# Mutating a helical minibinder against S-adenosylmethionine decarboxylase

The target was S-adenosylmethionine decarboxylase from Actinoplanes: MTRRGHQPSDGEFIFGLELVMDIDGCAPDVISDPGALRRYIAGLVEHIKMKPFGETWLHHFGHASAVAAGFTAFQAIETSSIIVHVSEGLDRVHINVFSCMPFDTGLAMDYSETFFGGSDTTFSILAR

The starting binder had 63 residues: SKEEQVEQILAQMFEQQREAQQYYMQLFQQASPEDQKEVIKALKQALAQILEQAEKEIEEVMS

Here is the predicted structure of the unmutated complex.
């Protein structure tokens, strides 16, 4: 498993963060299962110590192309939001966590990689 | 290739989703609790429209 990406420099005060991940080599049985995606989001919210606002929204998308086909999930959080998009034909998950508060991005990436069984992660962490 | 075009459509879709997320979550943070529900409804509507447009573009490429 490898992880490559960009993050803000140390030492500066950060009010909020955005984490963007592409996880490759994901387990096909996990990424195609809407129940697993709901459990993933609930677990992510717990691991980064946030509180959900309303229900998880799921939409199956991209039916015309195996490259694009997969679920998109959205979860609002009191200070944040999570978008997950699955590309079943690529065994890839695209995850965006936007937060107006700091959160443990290392823990979020560790949890996500473990949950999906991914082999390679590309990420960006952006100060907000 | 068609696969390359689909990947470009997805990349554009992700950028549009990010822009919507940034805009509506800033409104969410400033909103009263009552208005927060309407902001999230608006964000969900924007996300659905972005997905629908990307799906149409993918269908055109694959046709």
């Amino acid at each position: 498993m490898t992880r490559r990406g960009h993050q803000p420099s140390d030492g500066e005060f950060i009010f909020g963060l955005e984490l963007v991940m592409d996880i490759d080599g994901c387990a096909p049985d996990v990424i195609s299962d809407p129940g697993a995606l709901r459990r993933y989001i609930a677990g992510l919210v717990e691991h980064i110590k946030m509180k959900p606002f309303g229900e998880t929204w799921l939409h199956h998308f991209g039916h015309a192309s195996a490259v694009a086909a997969g679920f998109t999930a959205f979860q609002a959080i009191e200070t944040s939001s999570i978008i997950v998009h699955v590309s079943e034909g690529l065994d890839r998950v695209h995850i965006n966590v936007f937060s107006c508060m700091p959160f443990d991005t290392g823990l979020a990436m560790d949890y996500s990689e473990t949950f999906f069984g991914g082999s390679d992660t590309t990420f960006s962490i952006l100060a907000r | 290739s068609k696969e390359e075009q689909v990947e470009q459509i997805l990349a554009q879709m992700f950028e549009q989703q990010r822009e919507a997320q940034q805009y509506y979550m800033q409104l969410f943070q400033q909103a009263s609790p009552e208005d927060q529900k309407e902001v999230i409804k608006a964000l969900k509507q924007a996300l659905a429209q972005i997905l629908e447009q990307a799906e149409k573009e993918i269908e055109e490429v694959m046709s």

The site was a sheet and its bordering loops. The binder's first helix ran from target Val67 past His85 and Ile83 to Phe98 and Cys100. Its second covered the target's aromatic Phe53, Phe74, Trp57 and Phe61.

All structures and outcomes here were computed predictions, untested by experiment. Each round mutated the template, meaning the best binder so far.

## Round 1: V6I, R18Q, L47P, L51S

Together, these mutations were predicted to weaken binding greatly, and no reliable pose emerged. Binder Arg18 had formed a salt bridge with target Glu18, while binder Leu47 and Leu51 had covered aromatic rings. Proline probably disrupted the helix, and serine offered little hydrophobic surface.

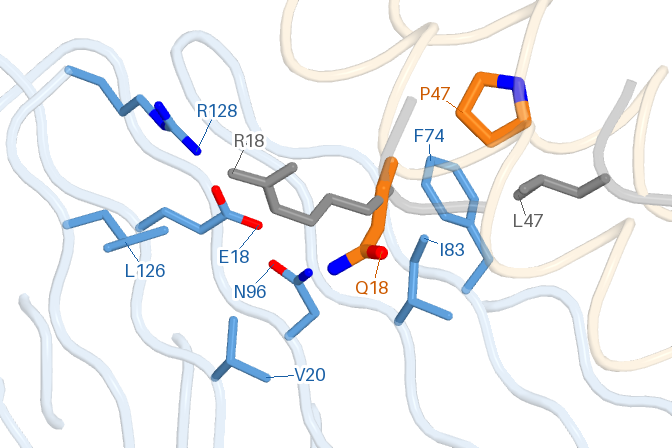
R18Q and L47P near target Glu18, Phe74 and Ile83, with old side chains gray, new ones orange and target residues blue. Throughout, dashed lines are the polar contacts of just the one model drawn; only those that persist from model to model count as bonds in the text.

## Round 2: E3D, K44P, A48I, L51I

With these substitutions, the modelled interaction was disfavored. The binder shifted: its residue 48 moved from target Trp57 to Phe74, and its residue 51 kept target Thr72 but lost Trp57 and Phe61. Proline and beta-branched isoleucine may have suited the helix poorly.

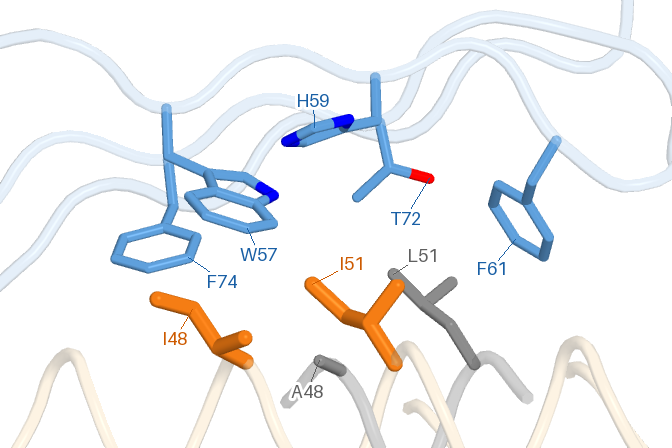
L51I and A48I beside target Trp57, Phe61, Thr72 and Phe74.

## Round 3: F14H, E55Q

The F14H and E55Q variant was predicted to associate less readily than the template. Binder His14 still met target His85 and His94, but binder Gln55 lost glutamate's hydrogen bonds to the backbone of target Gly62 and His63. That loop may prefer a carboxylate, a strong hydrogen-bond acceptor.

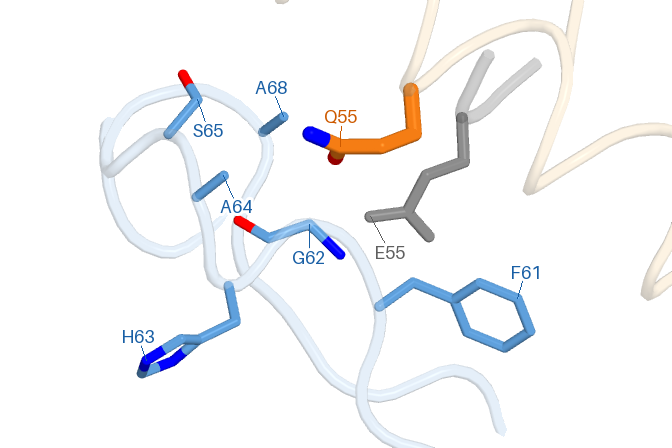
E55Q beside target Phe61, Gly62 and His63.

## Round 4: V6M, Q21S, Q29K, E55L

Our calculations indicated that this combination strongly disfavored complex formation, leaving the binder's placement uncertain. Binder Gln21 had hydrogen-bonded to target Ser81 and Asn96. Serine may have been too short to substitute, and leucine at binder position 55 had no side-chain acceptor to offer.

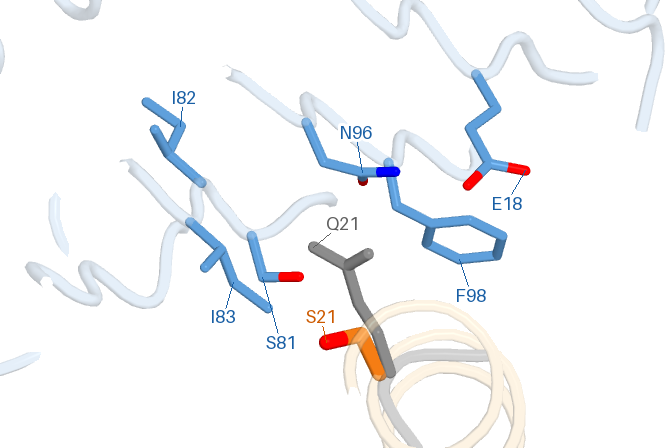
Q21S, overlaid on the template's pose, near target Ser81, Ile83 and Asn96.

## Round 5: L10K, F28H

According to the structural model, L10K with F28H decreased binding. Binder Lys10 hydrogen-bonded to target Ser87 and the Val67 backbone, and binder His28 to the target's Glu78 backbone. However, these positions stopped touching target Phe61 and Phe53, respectively, suggesting that polar bonds did not repay the lost hydrophobic contact.

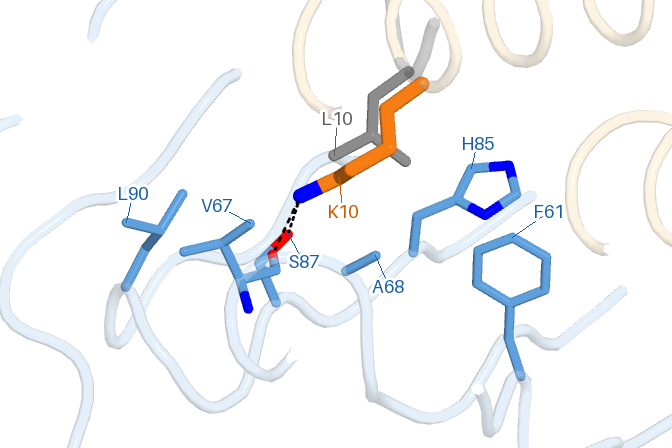
L10K among target Phe61, Val67, Ala68 and Ser87.

## Round 6: M13Y, F14M, F28Y, E55D

These mutations were predicted to weaken binding. Binder Tyr13 and Tyr28 gained hydrogen bonds to target His85 and the Glu78 backbone, but the latter tyrosine left target Phe53. The binder's shorter Asp55 bonded to target Gly62 without reaching His63.

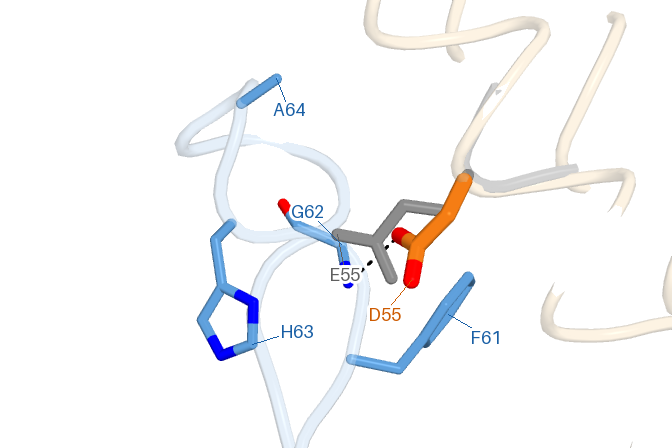
E55D beside target Phe61, Gly62 and His63.

## Round 7: I58Q, E59D

With I58Q and E59D, the computed interaction was strongly disfavored, and no dependable complex resulted. Binder Ile58 had rested on target Phe61, whereas binder Glu59 only grazed target Ala64. Making position 58 polar seemed the likelier cause, though it was not tested alone.

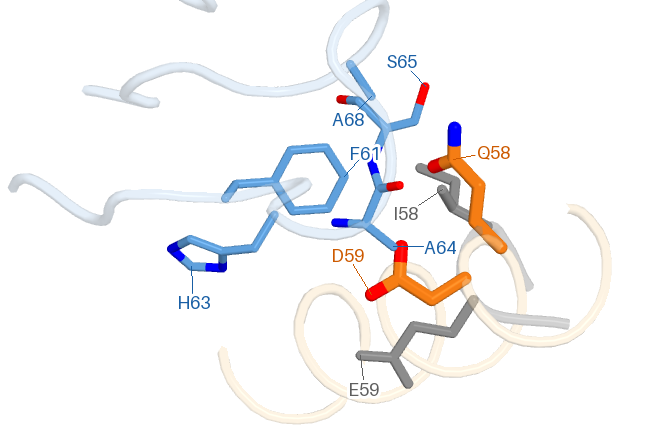
I58Q and E59D, overlaid on the template's pose, near target Phe61 and Ala64.

## Round 8: I40K, L47G

The I40K and L47G variant was predicted to associate far less readily, and could not be placed with confidence. Binder Ile40 had covered target Phe53 and Ala76, where a charge would probably be costly to bury. Glycine removed the side chain that had met target Phe74 and Ile83.

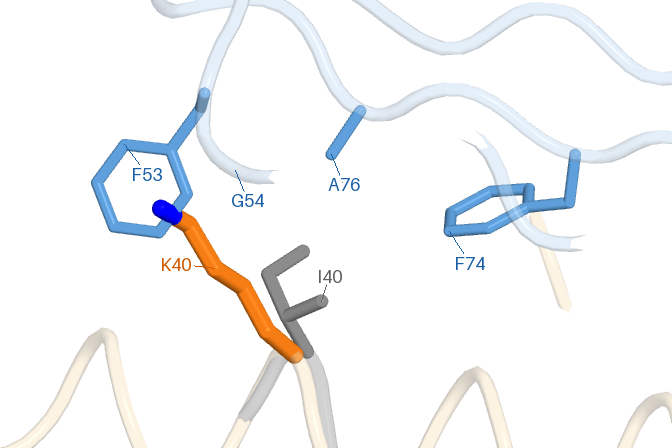
I40K, overlaid on the template's pose, near target Phe53 and Ala76.

## Round 9: M13Y, F28L, E55K, E59T

Our calculations indicated that these changes strongly disfavored complex formation. Without a trustworthy pose, the cause remained uncertain. Binder Lys55 reversed the charge facing the target's Gly62 loop, and binder Leu28 replaced a ring that had touched target Phe53.

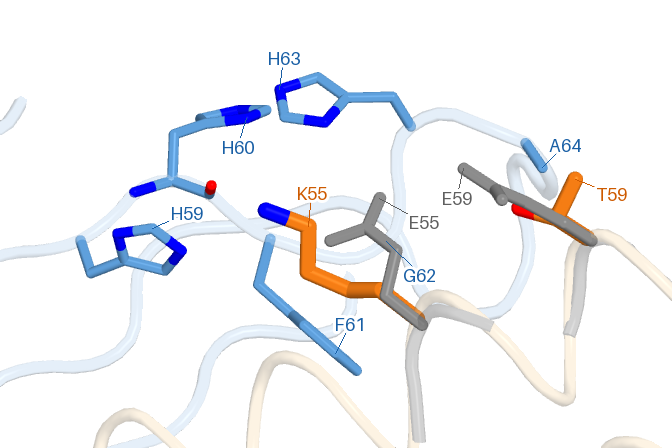
E55K and E59T, overlaid on the template's pose, near target Gly62, His63 and Ala64.

## Round 10: L10N, F14T, A48V, E55D

According to the structural model, this set decreased binding. Binder Asn10 lost target Phe61 and Ala68, binder Thr14 lost target His85, and binder Asp55 again missed target His63. The substitutes apparently covered this end of the site less well.

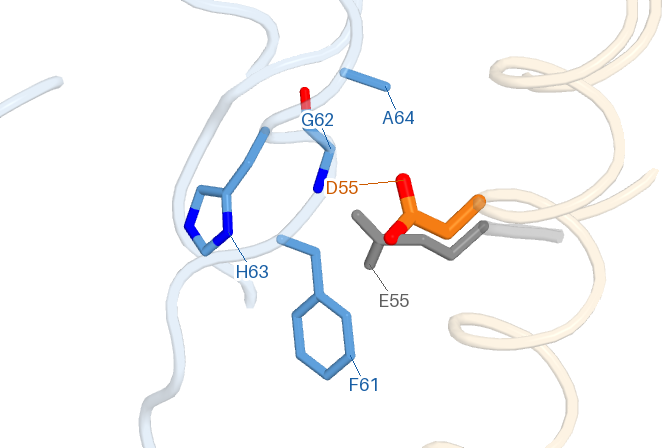
E55D near target Phe61, Gly62, His63 and Ala64.

## Round 11: F14M, R18Q, M25A, F28Y

These mutations were predicted to weaken binding. The binder repositioned, bringing its Ala25 and Tyr28 against target Phe15, while its second helix lost contacts with target Phe53, Phe74 and Ala76. Trimming binder Met25, which had lain against target Ser80, Ser81 and Phe98, may have contributed.

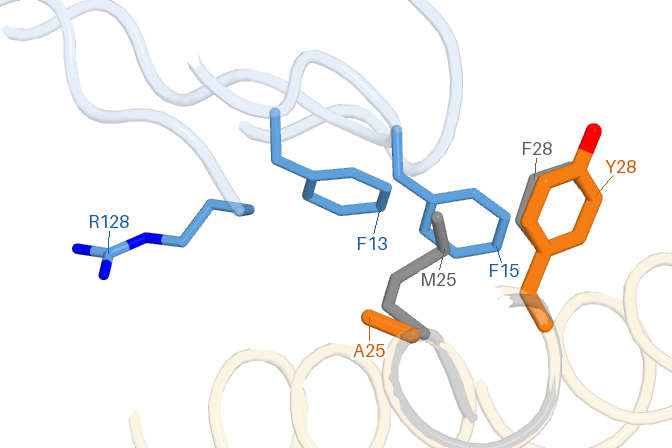
M25A and F28Y near target Phe13, Phe15 and Arg128, with the template overlaid on the new pose.

## Round 12: K37I, L51F

With K37I and L51F, the modelled interaction was strongly disfavored. Binder Ile37 lost target Phe53, and binder Phe51 lost target Trp57. Binder Leu10 and Met13 also parted from target Phe61, so the bulkier ring may have disturbed neighboring packing. The starting design remained the template.

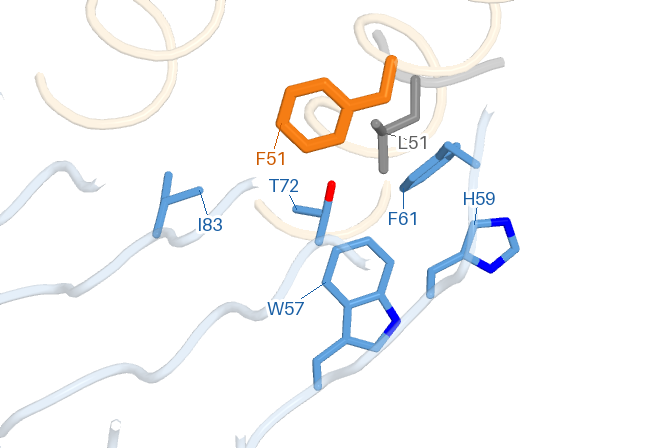
L51F among target Trp57, Phe61 and Thr72.

## Round 13: Q17E, E52D

The Q17E and E52D variant was predicted to associate more readily, and became the template. Binder Glu17 kept its contact with target Ile83 and added packing and a hydrogen bond with His85. Binder residue 52 made no consistent target contact before or after, so the carboxylate–histidine pairing was the likelier, though unproven, explanation.

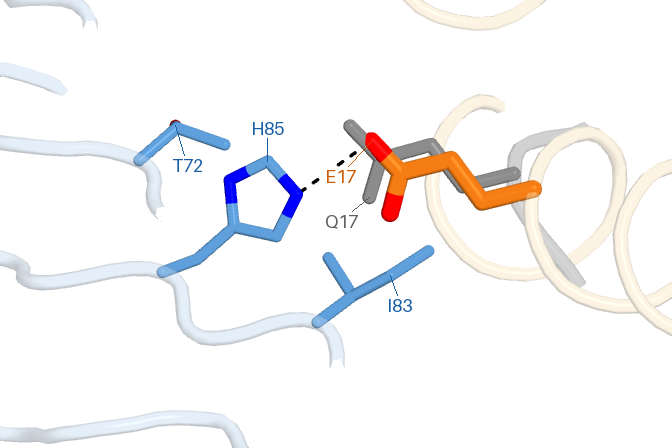
Q17E beside target Thr72, Ile83 and His85.

## Round 14: R18Q, Q21Y, M25Q, F28Y

Our calculations indicated that these substitutions strongly disfavored complex formation, with no convincing pose. Binder Gln21 and Met25 had both met target Ser81 and Phe98. Tyrosine may have crowded position 21, while glutamine made position 25 more polar.

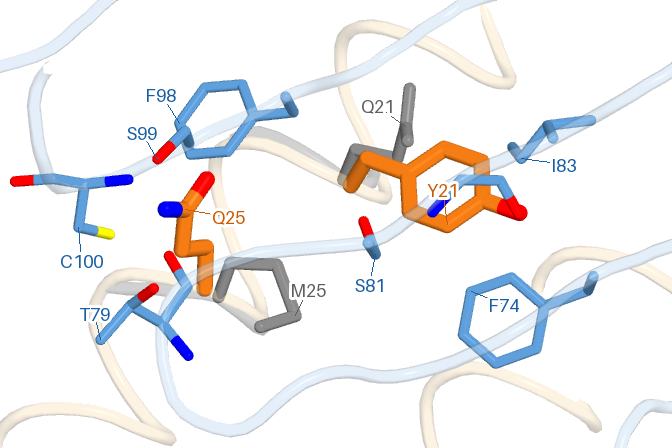
Q21Y and M25Q, overlaid on the template's pose, near target Ser81, Ile83 and Phe98.

## Round 15: E3D, Q21N, Q29F, K44L

According to the structural model, these mutations increased binding, and all entered the template. Binder Phe29 extended beyond target Cys100 to Thr79, Ser80 and Phe98, and binder Leu44 added target Trp57 to Phe74. Binder Asp3 stayed on target Val67, while binder Asn21 kept the bond to target Ser81 but lost Asn96 and Phe98. Broader hydrophobic packing plausibly outweighed those losses, though no mutation was isolated.

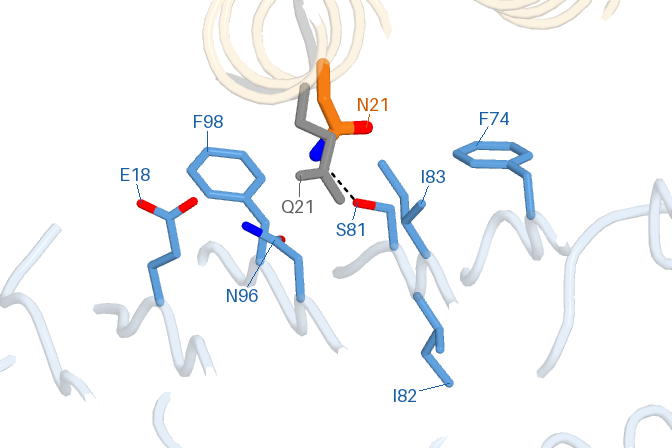
Q21N near target Ser81, Ile83, Asn96 and Phe98.

## Round 16: F14H, R18V, L47Q, E59D

This combination was predicted to weaken binding and was not kept. Binder Val18 could not form the salt bridge to target Glu18, and binder His14 lost target His85. Binder Gln47 still touched target Phe74, but its amide was probably a poorer partner than leucine.

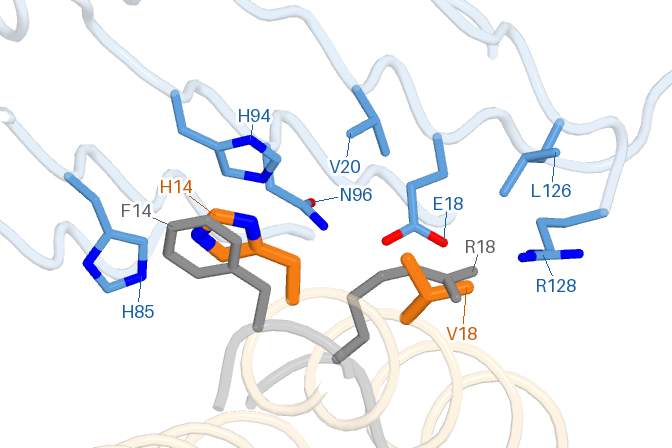
R18V and F14H near target Glu18, His85 and His94.

## The resulting design

The best design came from round 15 and carried E3D, Q17E, Q21N, Q29F, K44L and E52D. It was predicted to bind far better than the start, with a confidently modelled interface.

Its sequence was: SKDEQVEQILAQMFEQEREANQYYMQLFFQASPEDQKEVIKALLQALAQILDQAEKEIEEVMS

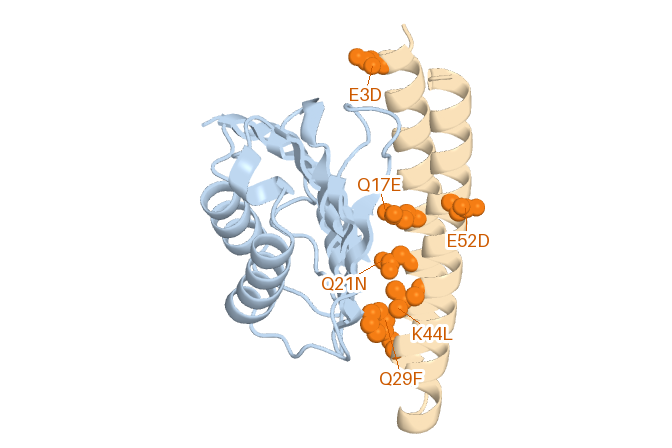
The final complex, with the target pale blue, the binder pale orange and mutated side chains as orange spheres.

## What this target wants

The predictions favored hydrophobic side chains over the target's rings: binder Leu10, Leu51 and Ile58 around target Phe61; binder Leu44 and Leu47 on target Phe74; binder Phe28 and Ile40 on target Phe53; binder Met25 and Phe29 on target Phe98; and binder Phe14 against target His85 and His94.

They favored polar residues where a specific partner lay within reach. On the binder, that meant Glu17 for target His85, Arg18 for target Glu18, an amide at position 21 for target Ser81, and Glu55 for the backbone of target Gly62 and His63.

They disfavored variants with proline or glycine in the second helix, polar replacements at the hydrophobic positions, or any tested substitute for binder Leu51 or Glu55. Because mutations always came in groups, each positional preference remained an inference.